# Designing a minibinder for a DUF2845 protein

A binding site made of beta strands poses two chemical problems at once. Exposed backbone groups need hydrogen-bond partners in a precise geometry, while the side chains around them, here a mix of aromatic, greasy and charged, each need suitable company. Our site belongs to a DUF2845 domain-containing protein from Marinobacterium stanieri, and the design is a 73-residue minibinder.

Target sequence: MRLVTAVSTAILAAAVSLPATAASVRIDNKIISTGKPASELSSLGRRTYSEMGRVCKRPSNSSCSDSRSGWGRIYQFSKDGRSFTAHVYDGTIVYIKENR

Starting binder: ERLAELPNGDVVFIAPNEDGEYVAQPEPAENVDMDKITSAEDARKHFEGREPIAVENLPAKTLAFLRRRGIIQ

Predicted complex (target, then binder):
């Protein structure tokens, strides 16, 4: 019996612009990104610093205006000699980077 | 306004005074329920009765920590 397969190749090397990821870090084969719940920050190891203050309300890799800012959390973490900074607003990661 | 946790077990609220100059209000962490401070207004109310000090009058180790974090100059 013959199989009839209609194959549409969707590999257009079309200029599909990948959206710029606001920020992410990779650790232990996981990727922790802005937009994710703050609970995922436990993967970054021990919290070494905590502050409350002005953070962006939405995921960002840069500063934002006062009207787009709110009261949130600013953390630093350490794991296996690596150090990370993250901001949280309303339970969501809005900023993340690895410190150099 | 910022409310920073210090390594010595204190927290410090850093905010501008009426002249726009930043001042500090340190407090033992056990006196502050961080989970109940959900806005800048909550922080201001909590520290309202505290006598602020000039940032440069904080202990030297506290100043170094805050400078390393970029909280003060």
């Amino acid at each position: 019996m013959r199989l009839v397969t209609a194959v549409s190749t969707a590999i257009l090397a079309a200029a599909v612009s990948l959206p710029a990821t606001a920020a992410s870090v990779r650790i232990d084969n996981k990727i922790i990104s802005t937009g994710k719940p703050a609970s995922e920050l436990s993967s970054l190891g021990r919290r070494t610093y905590s502050e409350m203050g002005r953070v962006c309300k939405r995921p960002s890799n840069s500063s934002c205006s006062d009207s787009r800012s709110g009261w949130g959390r600013i953390y630093q973490f350490s794991k296996d000699g690596r150090s990370f900074t993250a901001h949280v607003y309303d339970g969501t990661i809005v900023y993340i980077k690895e410190n150099r | 306004e910022r409310l920073a946790e210090l390594p010595n077990g204190d927290v410090v609220f850093i905010a501008p005074n009426e002249d726009g100059e930043y001042v500090a209000q340190p407090e033992p962490a056990e006196n502050v329920d961080m989970d109940k401070i959900t806005s800048a207004e909550d922080a201001r109310k909590h520290f309202e009765g505290r006598e602020p000090i000039a940032v440069e009058n904080l202990p030297a180790k506290t100043l170094a920590f805050l400078r390393r974090r970029g909280i003060i100059q």

All structures and binding changes here come from a predictive model and its score, not from experiments.

At the start, the binder's first strand pairs with a target strand, its L3 and E5 making backbone hydrogen bonds to target M52 and S50. Its first helix rests against target W71, and its second against target Y49. Each mutant is built on and compared with the best design so far, the incumbent. Residues belong to the binder unless marked as the target's.

1. What does R2->D do in the first strand? It is predicted to weaken binding greatly. R2 lies against target E51 and forms a salt bridge with it, whereas the mutant cannot be placed reliably on the target. Aspartate probably turns an attraction into a repulsion between two negative charges.

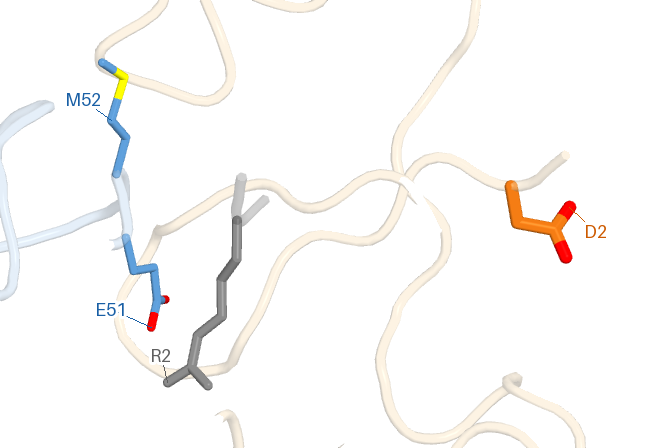
R2->D overlaid on the incumbent's pose, with the old side chain in gray, the new one in orange, and target E51 and M52 in blue. In every panel, a dashed line is a polar contact in that particular model; a bond that most other predictions lack is treated as absent in the text.

2. How does the binder respond to E1->N at its tip and L3->M in the first strand? It becomes a far poorer predicted binder. E1 only grazes target G53 and W71, but L3 nestles against target M52 and W71. The mutant's position is uncertain. Replacing a branched leucine with a more flexible methionine seems the likelier cause, though the two mutations are not separated.

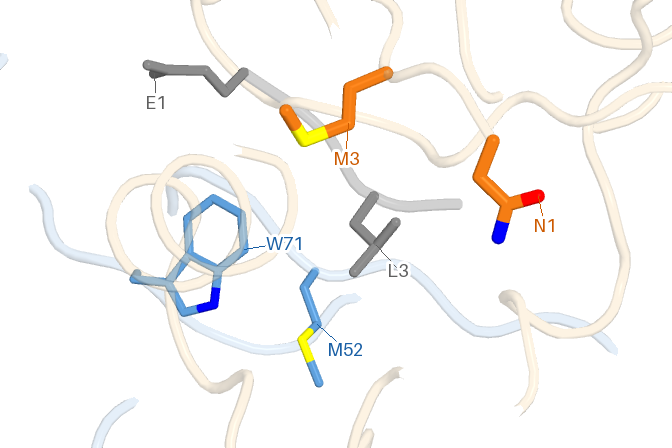
L3->M and E1->N overlaid on the incumbent's pose beside target M52 and W71.

3. What about A40->M in the first helix, with I71->V in the tail loop? Predicted affinity decreases, and the starting design remains the incumbent. A40 sits against target W71, while I71 just brushes target Y49 and E51. Methionine may be too long for the alanine's spot, but there is no dependable bound structure to show it, and either mutation could contribute.

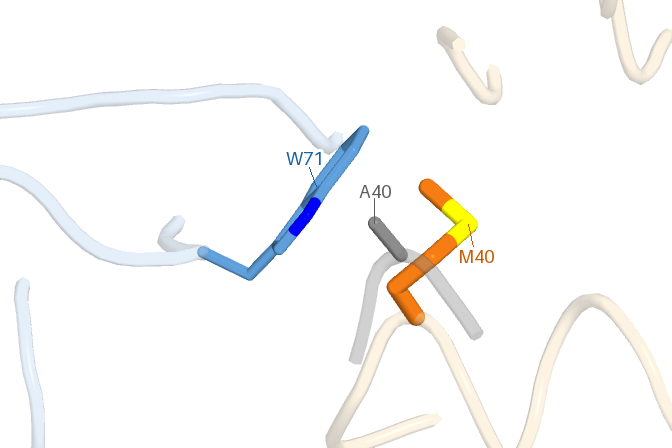
A40->M beside target W71.

4. What happens with M34->L in a loop and R69->K in the second helix? Predicted binding is stronger, and this mutant becomes the incumbent. L34 keeps the contact with target M52. Where R69 leans on target Y49 and Q76, K69 lies against target T48 and Y49, hydrogen-bonds to that threonine and makes a backbone hydrogen bond with target Q76. A4 and I71 also settle onto target Y49, although D35 loses its salt bridge to target R73. A closer fit around the tyrosine may outweigh that loss, but neither mutation can take the credit alone.

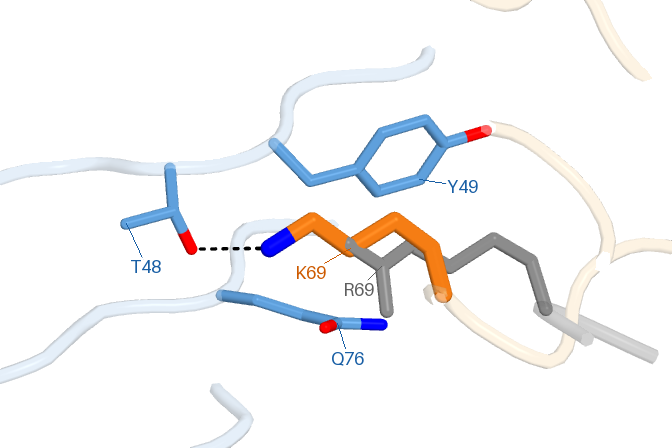
R69->K with target T48, Y49 and Q76.

5. How does L66->K fare in the second helix? It is far inferior by the score. Leucine and lysine both merely skim target Y49, yet A4 loses its contact with that ring and K69 lets go of target T48. The effect looks indirect: leucine may help seat the helix in a way that a charged side chain cannot.

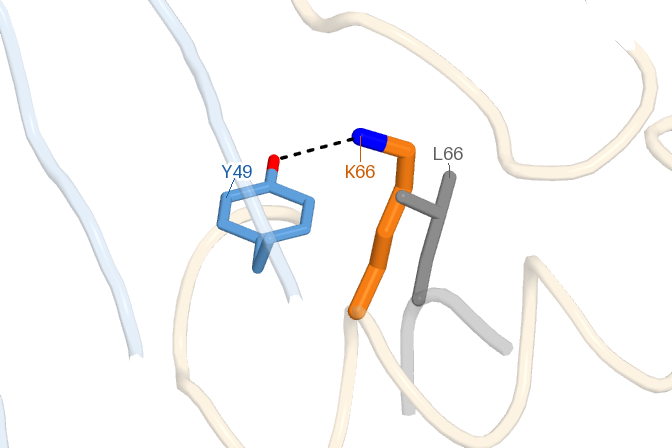
L66->K near target Y49.

6. What comes of E5->Y in the first strand plus S39->G in the loop before the first helix? The pair is predicted to weaken binding. Y5 keeps the backbone bond to target S50, gives up glutamate's additional hydrogen bond to it, and reaches target E51, M52 and R73, hydrogen-bonding to the last. Position 39 stays at the fringe of target W71. Meanwhile, L3 parts from target W71 and K69 no longer rests on target T48. New contacts may come at the expense of established ones, or glycine may loosen the loop.

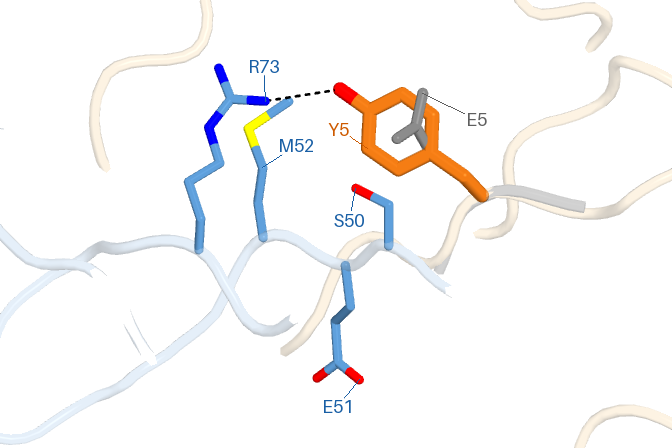
E5->Y with target S50, E51, M52 and R73.

7. What is the effect of L3->K in the first strand? Predicted affinity decreases sharply, and no trustworthy bound arrangement emerges. Leucine offers a nonpolar surface to target M52 and W71. Lysine would bring a charge into that greasy patch, where shedding its surrounding water is probably costly.

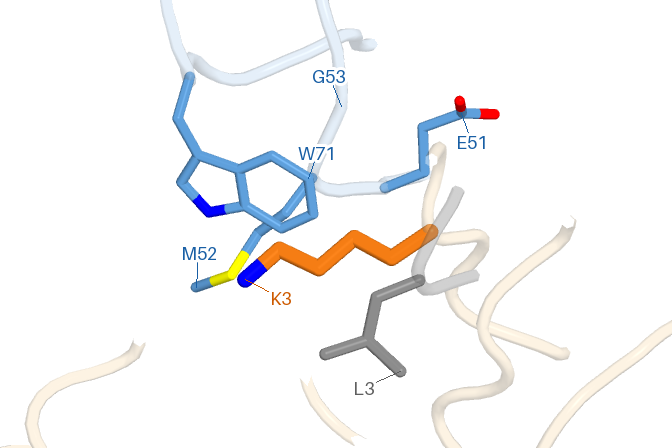
L3->K overlaid on the incumbent's pose among target E51, M52, G53 and W71.

8. Where do E5->D in the first strand and F65->L in the second helix lead? They give a much poorer predicted binder. D5 retains the backbone pairing with target S50 but not the extra hydrogen bond. F65 presses on target Y49, whereas L65 makes no lasting contact with the target. A4 also leaves that tyrosine, and K69 leaves target T48. Losing the contact between two aromatic rings is a plausible cause, though the shorter acid may share the blame.

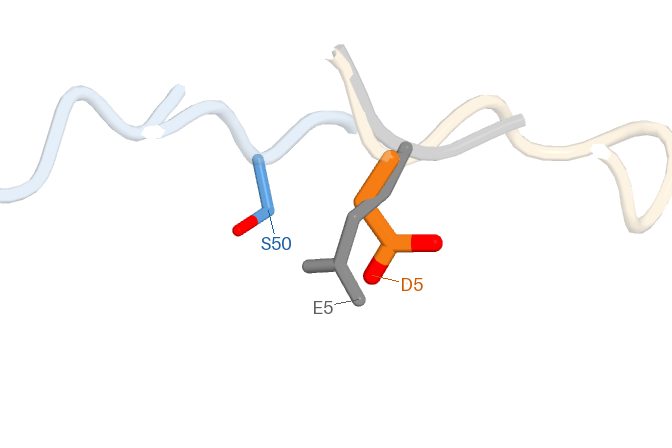
E5->D beside target S50.

9. What does I71->V do by itself in the tail loop? Predicted affinity increases, so valine joins the incumbent. Both side chains touch target Y49, and the visible gain lies elsewhere, in a salt bridge from E5 to target R73. The smaller residue may let the partners settle differently. This also points to A40->M as the problem in mutant 3, although the background has since changed.

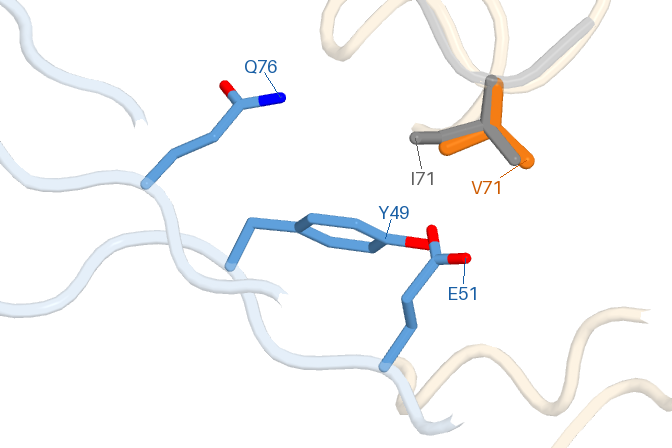
I71->V with target Y49, E51 and Q76.

10. Does L34->I, a swap between isomers in a loop, make a difference? Yes, the mutant is inferior by the score. Either residue contacts target M52, but the salt bridge between E5 and target R73 disappears. Isoleucine branches closer to the backbone, which may alter how the loop sits.

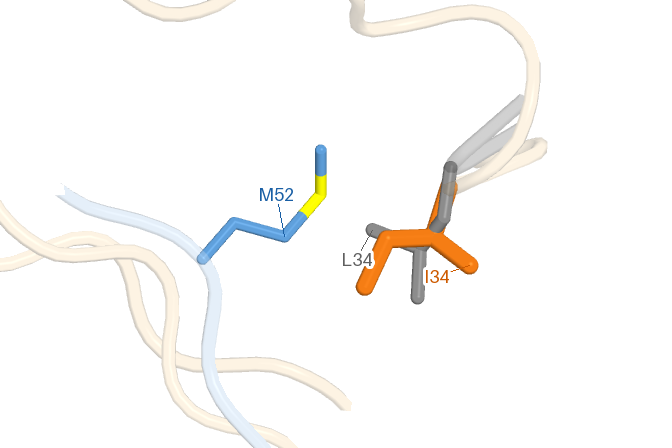
L34->I beside target M52.

11. What follows from S39->W and A43->W, just before and within the first helix? Predicted binding is far weaker. In the incumbent, A43 lies directly against target W71 and S39 is at the ring's margin. The mutant finds no well-defined placement, perhaps because there is too little room for one or both tryptophans.

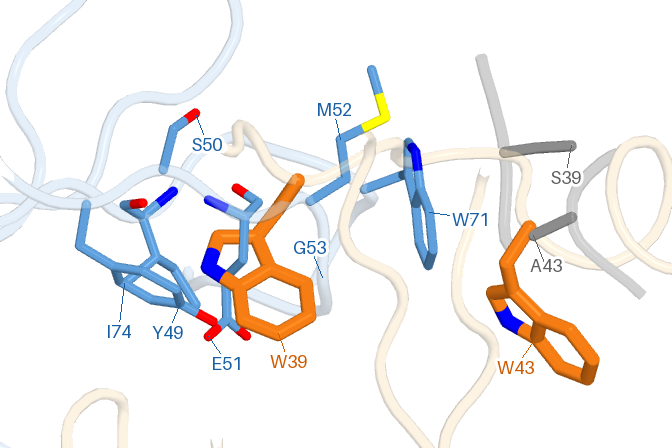
A43->W and S39->W overlaid on the incumbent's pose near target Y49 through G53, W71 and I74.

12. How do E5->I in the first strand and N17->T in the second play out? They are predicted to strengthen binding, and both pass into the incumbent. I5 preserves the backbone bond to target S50 and lies against target S50 and E51. Glutamate's extra hydrogen bond and its salt bridge to target R73 are gone, as is the contact of I37 with target M52. Removing a negative charge near target E51 while adding nonpolar contact may compensate. Position 17 stays off the target with either residue, but an indirect contribution remains possible.

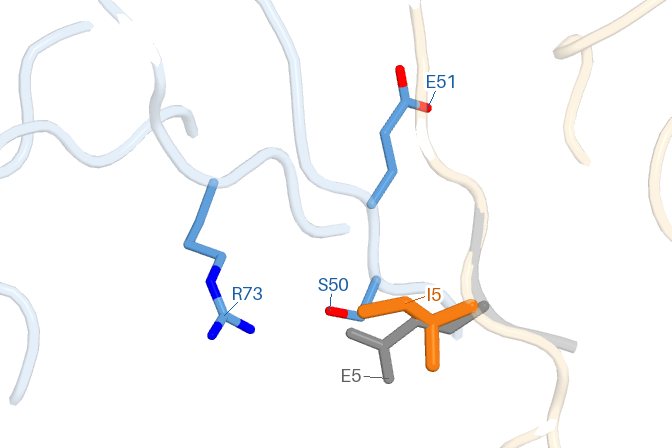
E5->I with target S50, E51 and R73.

13. What if F65->Q in the second helix accompanies V71->Y in the tail loop? The result is a far poorer predicted binder, with no reliable docked structure. F65 and V71 both rest on target Y49. Polar glutamine may be a poor partner for that ring, and tyrosine may crowd a spot where valine already outperforms isoleucine.

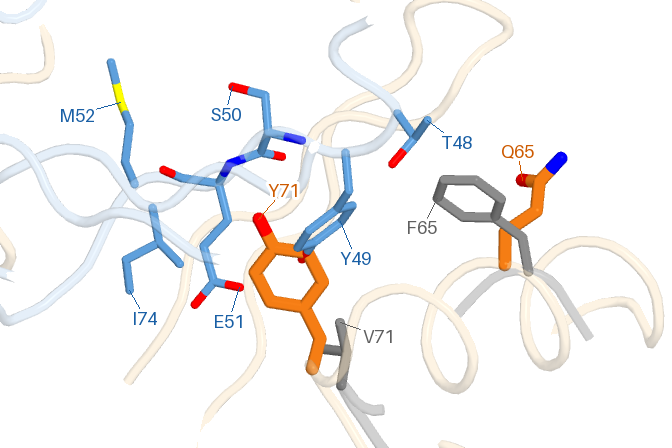
V71->Y and F65->Q overlaid on the incumbent's pose near target T48 through M52 and I74.

14. How does I5->V in the first strand combine with L34->I in the loop? Predicted affinity decreases steeply. V5 holds on to target S50 but no longer reaches target E51, and I34 only grazes target M52 and R73. D35 regains its salt bridge to target R73, while K69 stops leaning on target Q76. Since L34->I is unfavorable alone in mutant 10, the shorter valine may be compounding that cost.

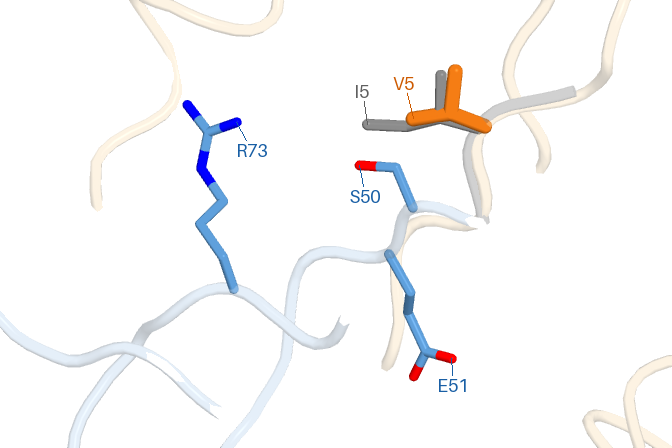
I5->V with target S50, E51 and R73.

15. What do L3->V in the first strand and L66->Q in the second helix bring? Predicted binding is much weaker. V3 keeps leucine's contacts with target M52 and W71, and Q66 turns a glancing touch on target Y49 into a hydrogen bond. However, the binder shifts: A4 leaves target Y49, and K69 trades target T48 for a salt bridge with target E51. The new polar contacts apparently do not repay the disturbed fit, whichever mutation causes it.

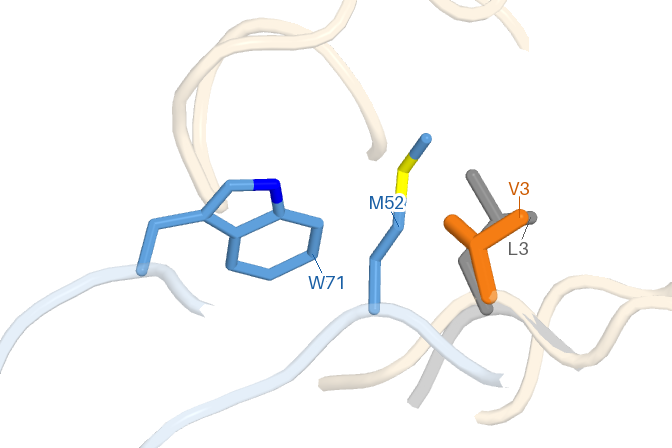
L3->V beside target M52 and W71.

16. What does S39->I do in the loop before the first helix? It is predicted to weaken binding severely, so the incumbent stands. Serine hardly meets target W71 and the mutant's placement is unresolved, so the contacts do not explain the loss. One possibility is that serine stabilizes the start of the helix, a job it often does in proteins.

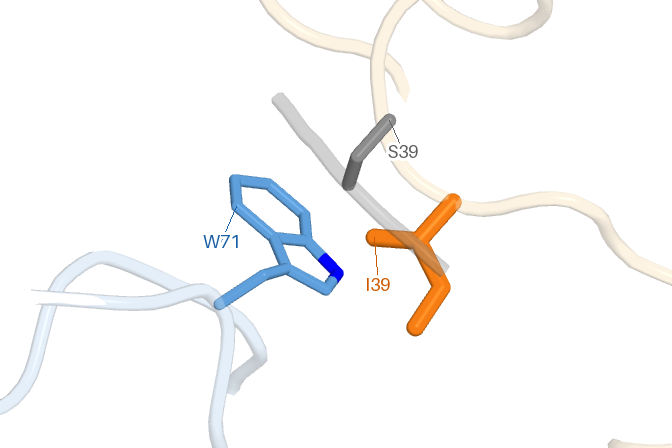
S39->I overlaid on the incumbent's pose near target W71.

The best design is mutant 12, which carries E5->I, N17->T, M34->L, R69->K and I71->V. It is a far better predicted binder than the starting design, and its interface is modelled with confidence.

Final binder: ERLAILPNGDVVFIAPTEDGEYVAQPEPAENVDLDKITSAEDARKHFEGREPIAVENLPAKTLAFLRRKGVIQ

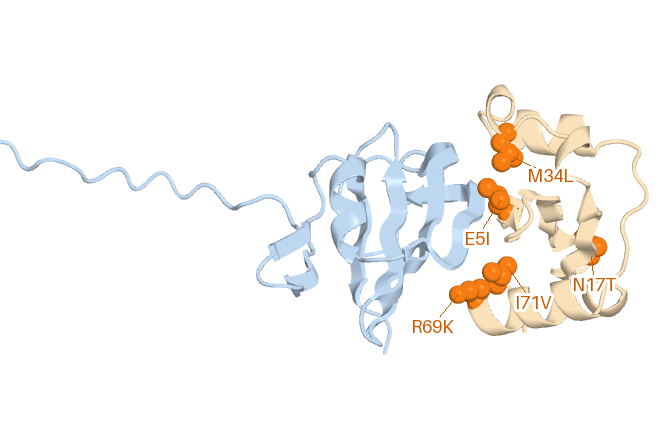
The whole final complex, with the target in pale blue, the binder in pale orange and side chains that differ from the start as orange spheres.

The predictions favor a binder that pairs a strand with the target's backbone at S50 and M52, then covers the aromatic rings of target Y49 and W71. Along that strand, they favor positively charged R2 opposite target E51, leucine at position 3 against target M52 and W71, and isoleucine at position 5, though that residue arrives together with T17. Target M52 also takes L34, while target W71 is met by I37 and the small A40 and A43. Around target Y49, the preferred set is A4, aromatic F65, compact V71 and K69, which also hydrogen-bonds with target T48 and Q76.

The predictions argue against an acid at position 2, lysine at 3 or 66, and isoleucine at 34 or 39. Paired mutations suggest, less directly, avoiding bulk at 40, 43 and 71 and keeping the ring at 65. S39 and L66 are worth preserving even though they scarcely reach the target. At this site, an added hydrogen bond or salt bridge appears to count for less than keeping the close fit around target Y49, M52 and W71.